# A minibinder against a helicase ATP-binding domain

A tryptophan, projecting its broad ring from a helix beside a β-strand, marks this site on a helicase ATP-binding domain-containing protein from Betaproteobacteria. All structures and effects described here come from prediction and comparison by computer, not from measurement.

Target sequence: MRTQDQLRPWQHKAADILATHDYQLLGAQPGSGKTATTLTAMVRQPRRTLLVAPAIILDSVWPLEAESWNHTQHLSFDLAHRYSGTDRIRLWFDGCADIVTCTPDTLIKFVCEVERRGIVPVHRLVADESQFFKNASATRTLALHVLAEHVPTWLLSGTPTPNGPIDCWSPGRIVSKGGKFWQ

Starting binder, 69 residues: RRYSFRILLVIEDDGHSSIFEFDIDDDDDIDEFLEELFDFFREHLPGLTPEEIQEYVDDYRDFLEAMRR

The predicted pose of the binder on its target:
Amino acid sequence: MRTQDQLRPWQHKAADILATHDYQLLGAQPGSGKTATTLTAMVRQPRRTLLVAPAIILDSVWPLEAESWNHTQHLSFDLAHRYSGTDRIRLWFDGCADIVTCTPDTLIKFVCEVERRGIVPVHRLVADESQFFKNASATRTLALHVLAEHVPTWLLSGTPTPNGPIDCWSPGRIVSKGGKFWQ
Amino acid sequence: RRYSFRILLVIEDDGHSSIFEFDIDDDDDIDEFLEELFDFFREHLPGLTPEEIQEYVDDYRDFLEAMRR
């Protein structure tokens, strides 16, 4: 079990900045500690949060990271993305967890239900892997923007550095560079 | 409602990390901001060519334009 003082100095600073501002993007390399930093910010500014990410990230990365730290292990998760229909809607709108989940592709269904009810059941939006929302005309991007007009929104990206996910997900580029650094 | 974004970039340098903050709102010129971001990447990521830096800057353009709609 890790303790909060084991966070790197930048993680403490970024968590404080996240917790004190409403609309932000945090850009950092994969494996740099973005998830722990964001969870720490959630503890420092407690609000019920809709967490939007691919299902594999929701199933393993976020819950396990929260369990790994003494100061974040109390954060509860409703993994609503594992359900459909009325069960998913109940977790979204009637649940009590600190964090309730949604995938990018189902975000439009969350937004439609918000509009049908006239109620926003969360007080913060966190979107992991924000590159999924680059396409301005995609339904998931439009849904994200609708929600961002109503709640504080934190976006996480893994692409702003030379060794970001794009380089990792491009096998031909990795092979051509021979595992050496640029230059 | 008007959007004001804070962009936090973490730069790794030999096991040390630094955080840099940029603010951009609806009234700022995106092209001017991206020129500043280009110069920032050139200064802090010297192992990248100008073409590689432009690829990352283009990702930010696409994102910022999507968020302004």

The binder's first strand pairs with the target strand running from Tyr23 to Gly27, placing binder Val10 against that tryptophan, Trp10. The binder's helices lie near the target loop containing Pro160 and Pro162. Each design adds one mutation to the working design, the best so far, and is compared with it.

## The second helix and the proline loop

Glutamine in place of binder Glu52 leaves predicted binding about the same, and Glu52 stays. Neither side chain makes a lasting target contact from this spot on the second helix, and the charge appears dispensable.

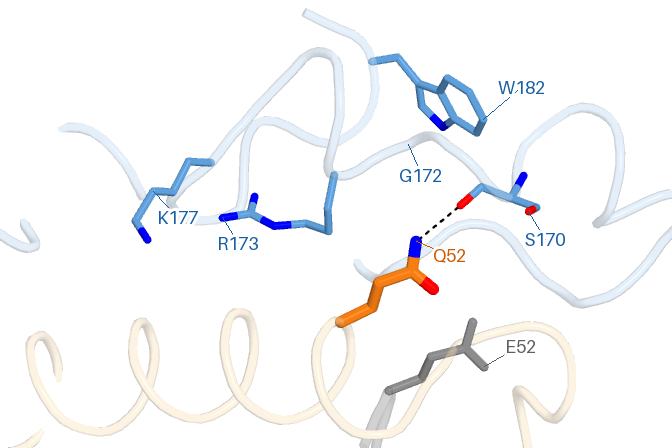
Glutamine in place of Glu52 near target Ser170, Arg173, Lys177 and Trp182, with the old side chain gray, the new one orange and target residues blue. Here and below, any dashes link polar atoms that lie close in one sampled model; the text goes by what most predictions agree on, which may be fewer bonds.

Phenylalanine in place of binder Tyr56 ranks about level and is not kept. The ring still rests against target Thr159 and Pro160 and now reaches Gly158, so the hydroxyl seems unnecessary at this stage. The binder moves, losing polar links to target Arg8 and Lys13 and a contact with Leu25.

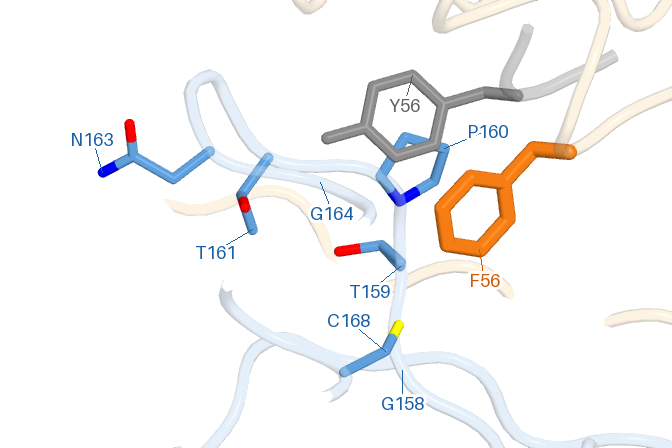
Phenylalanine in place of Tyr56, with target Gly158, Thr159, Pro160 and Asn163.

## The binder's strands and chain ends

With glycine in place of binder His16, the ranking hardly moves, and the histidine remains. This second-strand residue only grazes target Arg8, so there is little to lose directly. As the binder resettles, its Phe5 reaches target Leu155, while the polar links to Arg8 and Lys13 again lapse.

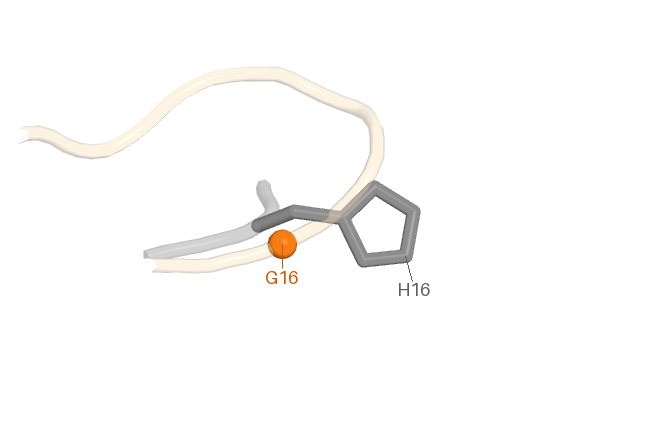
Glycine in place of His16, with the old binder overlaid on the new pose.

Tyrosine in place of binder Arg1 is neutral in the calculation and is set aside. Neither residue holds on to the target from the tip of the chain, although repositioning brings binder Phe5 against target Leu155.

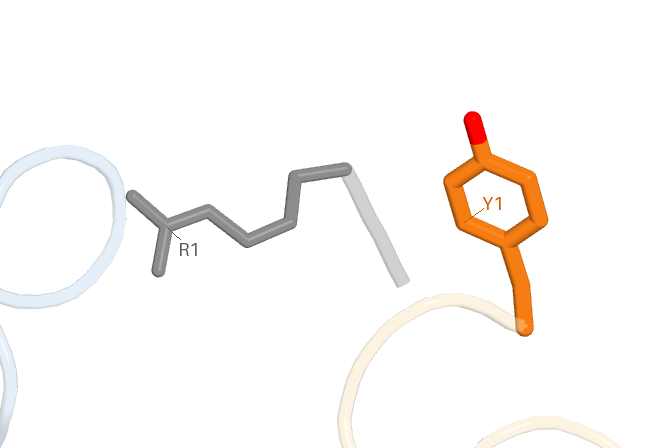
Tyrosine in place of Arg1, with the old binder superimposed on the new pose.

Glutamine in place of binder Asp62 makes no appreciable predicted difference and is not adopted. Near the chain's far end, on the second helix, aspartate skims target Lys134, whereas the longer glutamine lies against it. A contact with target Arg173 appears elsewhere and the salt bridge to Lys13 goes, perhaps an even trade.

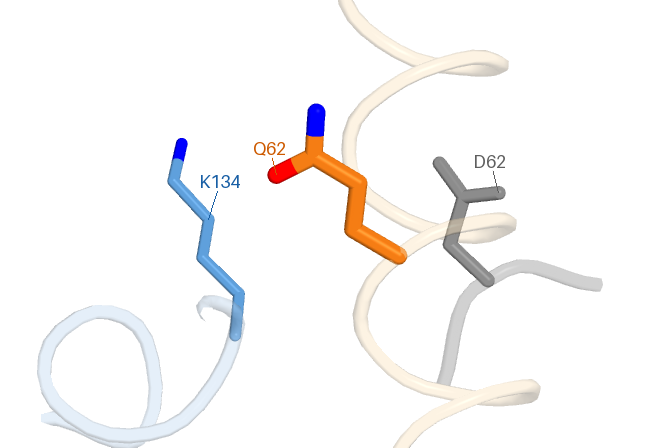
Glutamine in place of Asp62, beside target Lys134.

Asparagine in place of binder Arg6 gives a predicted gain and enters the working design. Arginine hydrogen-bonds to target His21 from the first strand. Asparagine still touches His21 and preserves the backbone pairing with target Tyr23 and Leu25, but adds hydrogen bonding to Gln24. A short amide plausibly suits this close approach of strands, outweighing lost contacts with target Ala14 and Lys13.

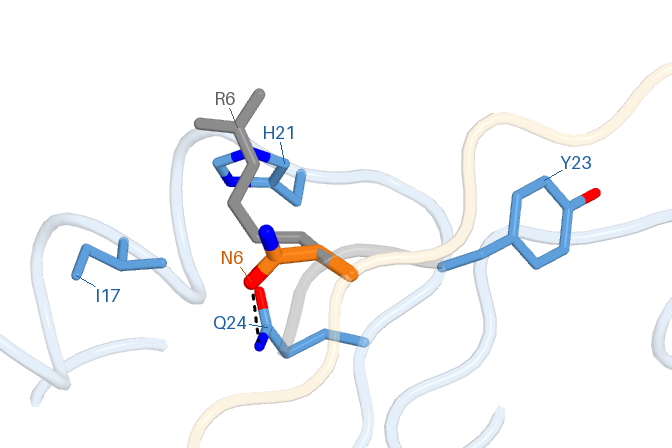
Asparagine in place of Arg6, among target Ile17, His21, Tyr23 and Gln24.

Valine in place of binder Asp13 is predicted to improve binding and is carried forward. Aspartate has no stable partner at the end of the first strand, while valine meets the nonpolar ring of target Pro162. The binder also repositions: its Tyr3 hydrogen-bonds to target His145, Phe5 reaches target Thr153, and Phe41 moves from target Pro160 to Pro162. The benefit may therefore extend beyond the valine's own contact.

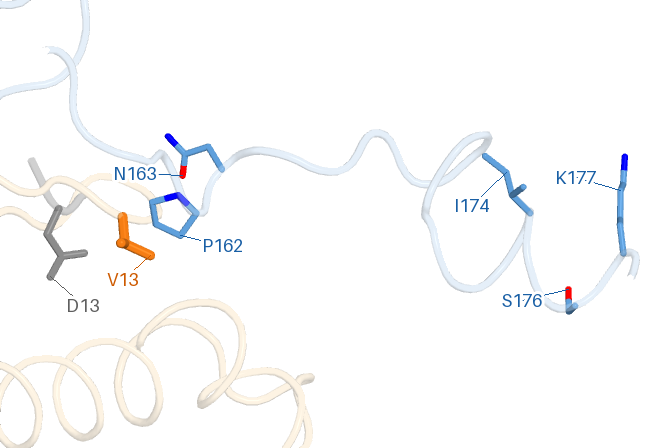
Valine in place of Asp13, with target Pro162, Asn163 and Ile174.

Glycine in place of binder Ser4 ranks lower, so serine stays. Both merely brush target Tyr23, but neighboring Tyr3 loses its hold on target His145, Ala148 and Glu149. Position 4 may help shape the loop that presents this ring.

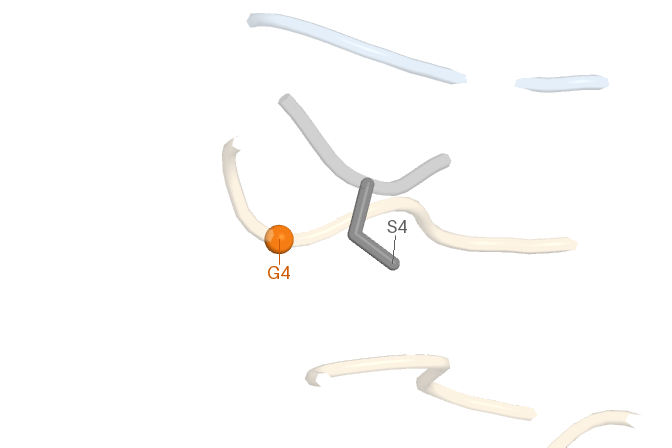
Glycine in place of Ser4, with no target residue near enough to draw.

## Along the paired strands and the helix beside them

Aspartate in place of binder Tyr60 brings a large predicted loss and is discarded. In the working design, this second-helix tyrosine covers target Thr159 and Pro160 and hydrogen-bonds to the Pro160 backbone. Aspartate keeps none of this, probably being too short and too polar to cover a proline. The binder shifts, also giving up contacts with target His145, Glu149 and Thr153.

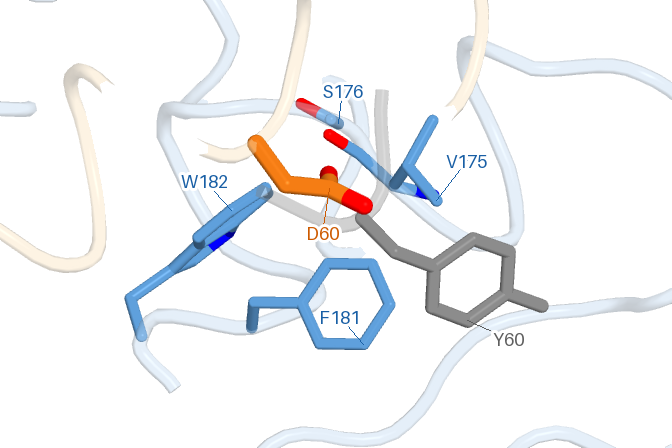
Aspartate in place of Tyr60, with the old binder overlaid on the new pose and target Val175, Ser176, Phe181 and Trp182 drawn.

Valine in place of binder Glu21 is disfavored by the calculation, and glutamate is retained. Either residue only just reaches target Ile17 from the second strand, which explains little. The cost may lie in the accompanying movement, which separates binder Asn6 from target His21 and breaks its hydrogen bonds to Gln24.

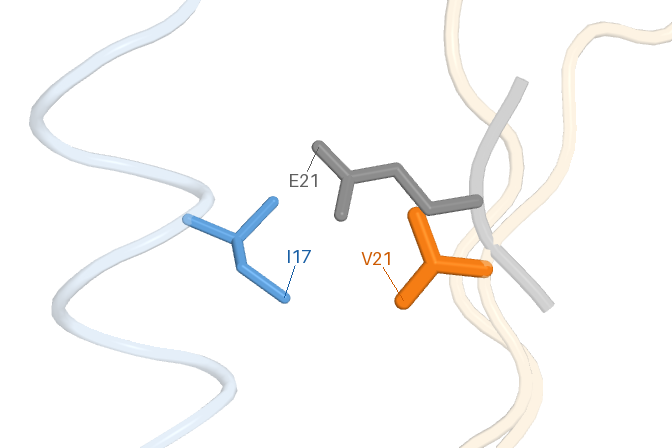
Valine in place of Glu21, next to target Ile17.

Isoleucine in place of binder Tyr56 leaves the ranking essentially unchanged, and tyrosine stays. The tyrosine by now sits against target Pro162. Isoleucine keeps that contact and adds target Trp169 and Arg173, while binder Tyr60 leaves target Thr159. An aromatic ring is apparently not required here.

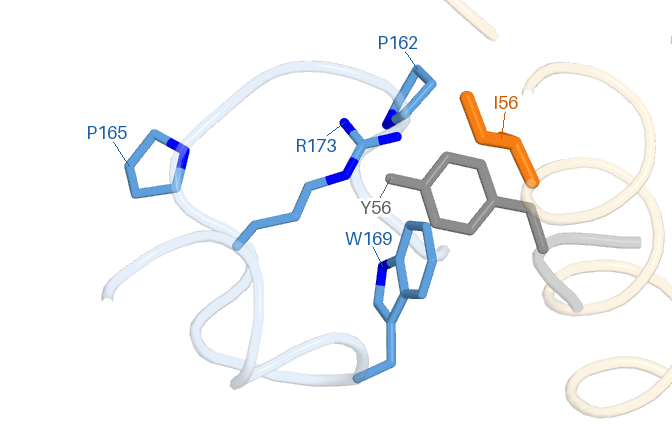
Isoleucine in place of Tyr56, with target Pro162, Pro165, Trp169 and Arg173.

With valine in place of binder Ile7, predicted binding is stronger, and the mutation joins the working design. Both branched side chains suit a strand, and both lie against target Leu25. The smaller one may fit more comfortably, but the unchanged contacts do not explain the gain.

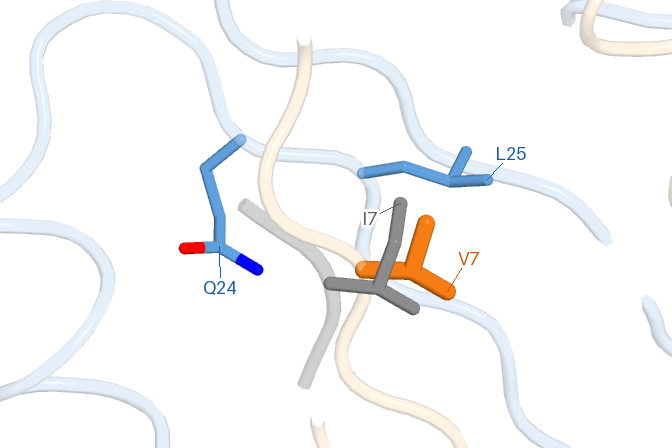
Valine in place of Ile7, beside target Gln24 and Leu25.

## The binder's loops and the second helix

Tyrosine in place of binder Ser4 is predicted to impair binding and is dropped. The ring makes only the same glancing contact with target Tyr23, and the contacts give no clear cause. Since glycine also ranks below serine, the loop's own shape may matter more than side-chain size.

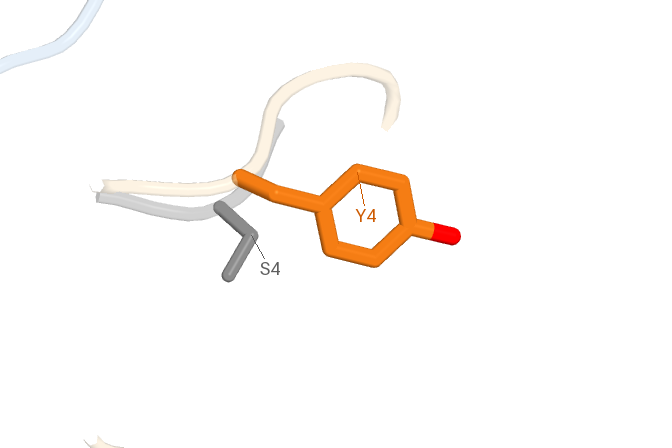
Tyrosine in place of Ser4, with no target residue in drawing range.

Glutamate in place of binder Tyr3 produces a predicted loss, so the ring stays. Tyrosine spans target Tyr23, Ala148 and Glu149 and hydrogen-bonds to His145, whereas glutamate retains only Tyr23. Less covered surface and an acid brought near Glu149 are both plausible costs, which new contacts with target Pro162 and Lys13 do not offset.

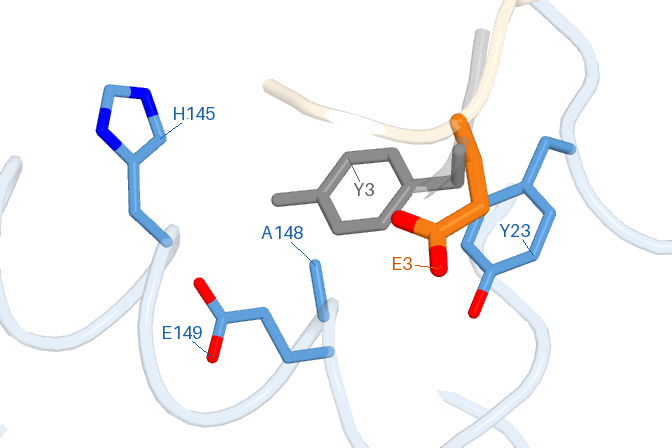
Glutamate in place of Tyr3, with target Tyr23, His145, Ala148 and Glu149.

Phenylalanine in place of binder Ala66 is favored by the calculation and becomes part of the working design. Alanine, late in the second helix, scarcely reaches target Lys134. Phenylalanine nestles among target Gln131, Lys134, Asn135 and Trp182, likely using the indole ring and the hydrocarbon portions of the polar side chains as a nonpolar surface. Nearby, binder Asp62 gains contact with target Trp182, and Met67 with target Ser130 and Gln131.

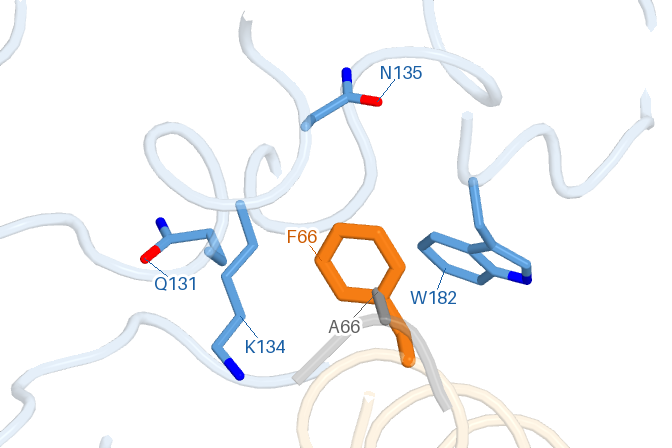
Phenylalanine in place of Ala66, among target Gln131, Lys134, Asn135 and Trp182.

With glutamate in place of binder Tyr56, predicted binding is weaker, and tyrosine is kept. Glutamate still touches target Pro162, but loses the tyrosine's hydrogen bond to that residue's backbone and sits close to target Asp167. Phenylalanine and isoleucine, tolerated in earlier backgrounds, cannot make that bond either, so repulsion between the acids is the likelier cause.

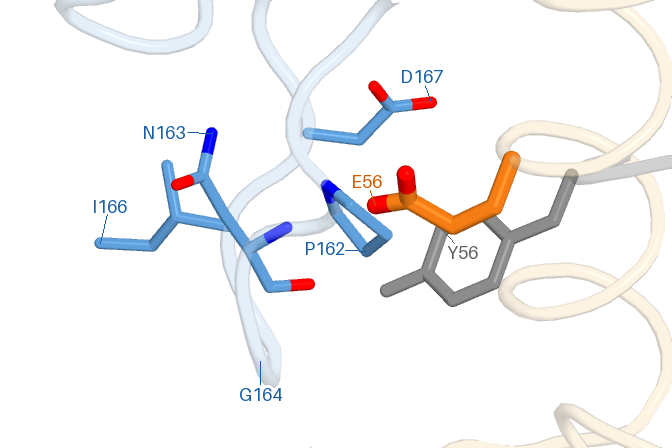
Glutamate in place of Tyr56, near target Pro162, Asn163 and Asp167.

Serine in place of binder Asp26 ranks far lower and is not taken up. Neither residue keeps a target contact from this loop, yet the binder changes position. Its Phe5 leaves target Thr153 and Leu155, and Asp59 leaves target Pro160, while contacts form with target Trp169 and Arg173. Asp26 may support the binder's own fold, though the contacts cannot establish that.

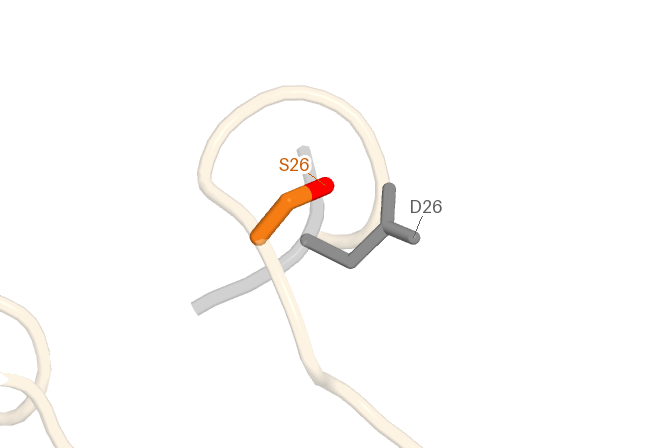
Serine in place of Asp26, with the old binder laid over the new pose.

## The assembled interface

The best design carries Asn6, Val7, Val13 and Phe66. It ranks far above the starting binder, and its interface is predicted with confidence.

Final sequence: RRYSFNVLLVIEVDGHSSIFEFDIDDDDDIDEFLEELFDFFREHLPGLTPEEIQEYVDDYRDFLEFMRR

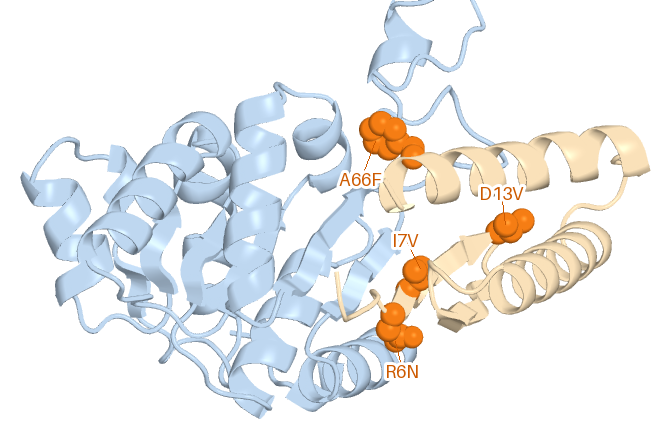
The final complex, with the target pale blue, the binder pale orange and side chains that differ from the start as orange spheres.

The predictions favor a binder strand paired with target Tyr23, Leu25 and Gly27. Along it, they prefer a short amide at position 6 for target Gln24, valine at 7 against target Leu25, and valine over aspartate at 13, although its Pro162 contact does not persist. Nonpolar Phe5, Leu8 and Val10 line this strand and its approach in the final model, with Val10 against target Trp10.

Around the strand, the calculation favors rings: Tyr3 against target Tyr23, Ala148 and Glu149, Tyr60 on target Pro160, and Phe66 between target Lys134 and Trp182. Position 56, beside target Pro162, accepts the bulky uncharged residues tried.

Acids at binder positions 3, 56 and 60 are best avoided on these predictions, as are the tested replacements of Ser4, Glu21 and Asp26, which appear to matter despite little or no direct contact with the target.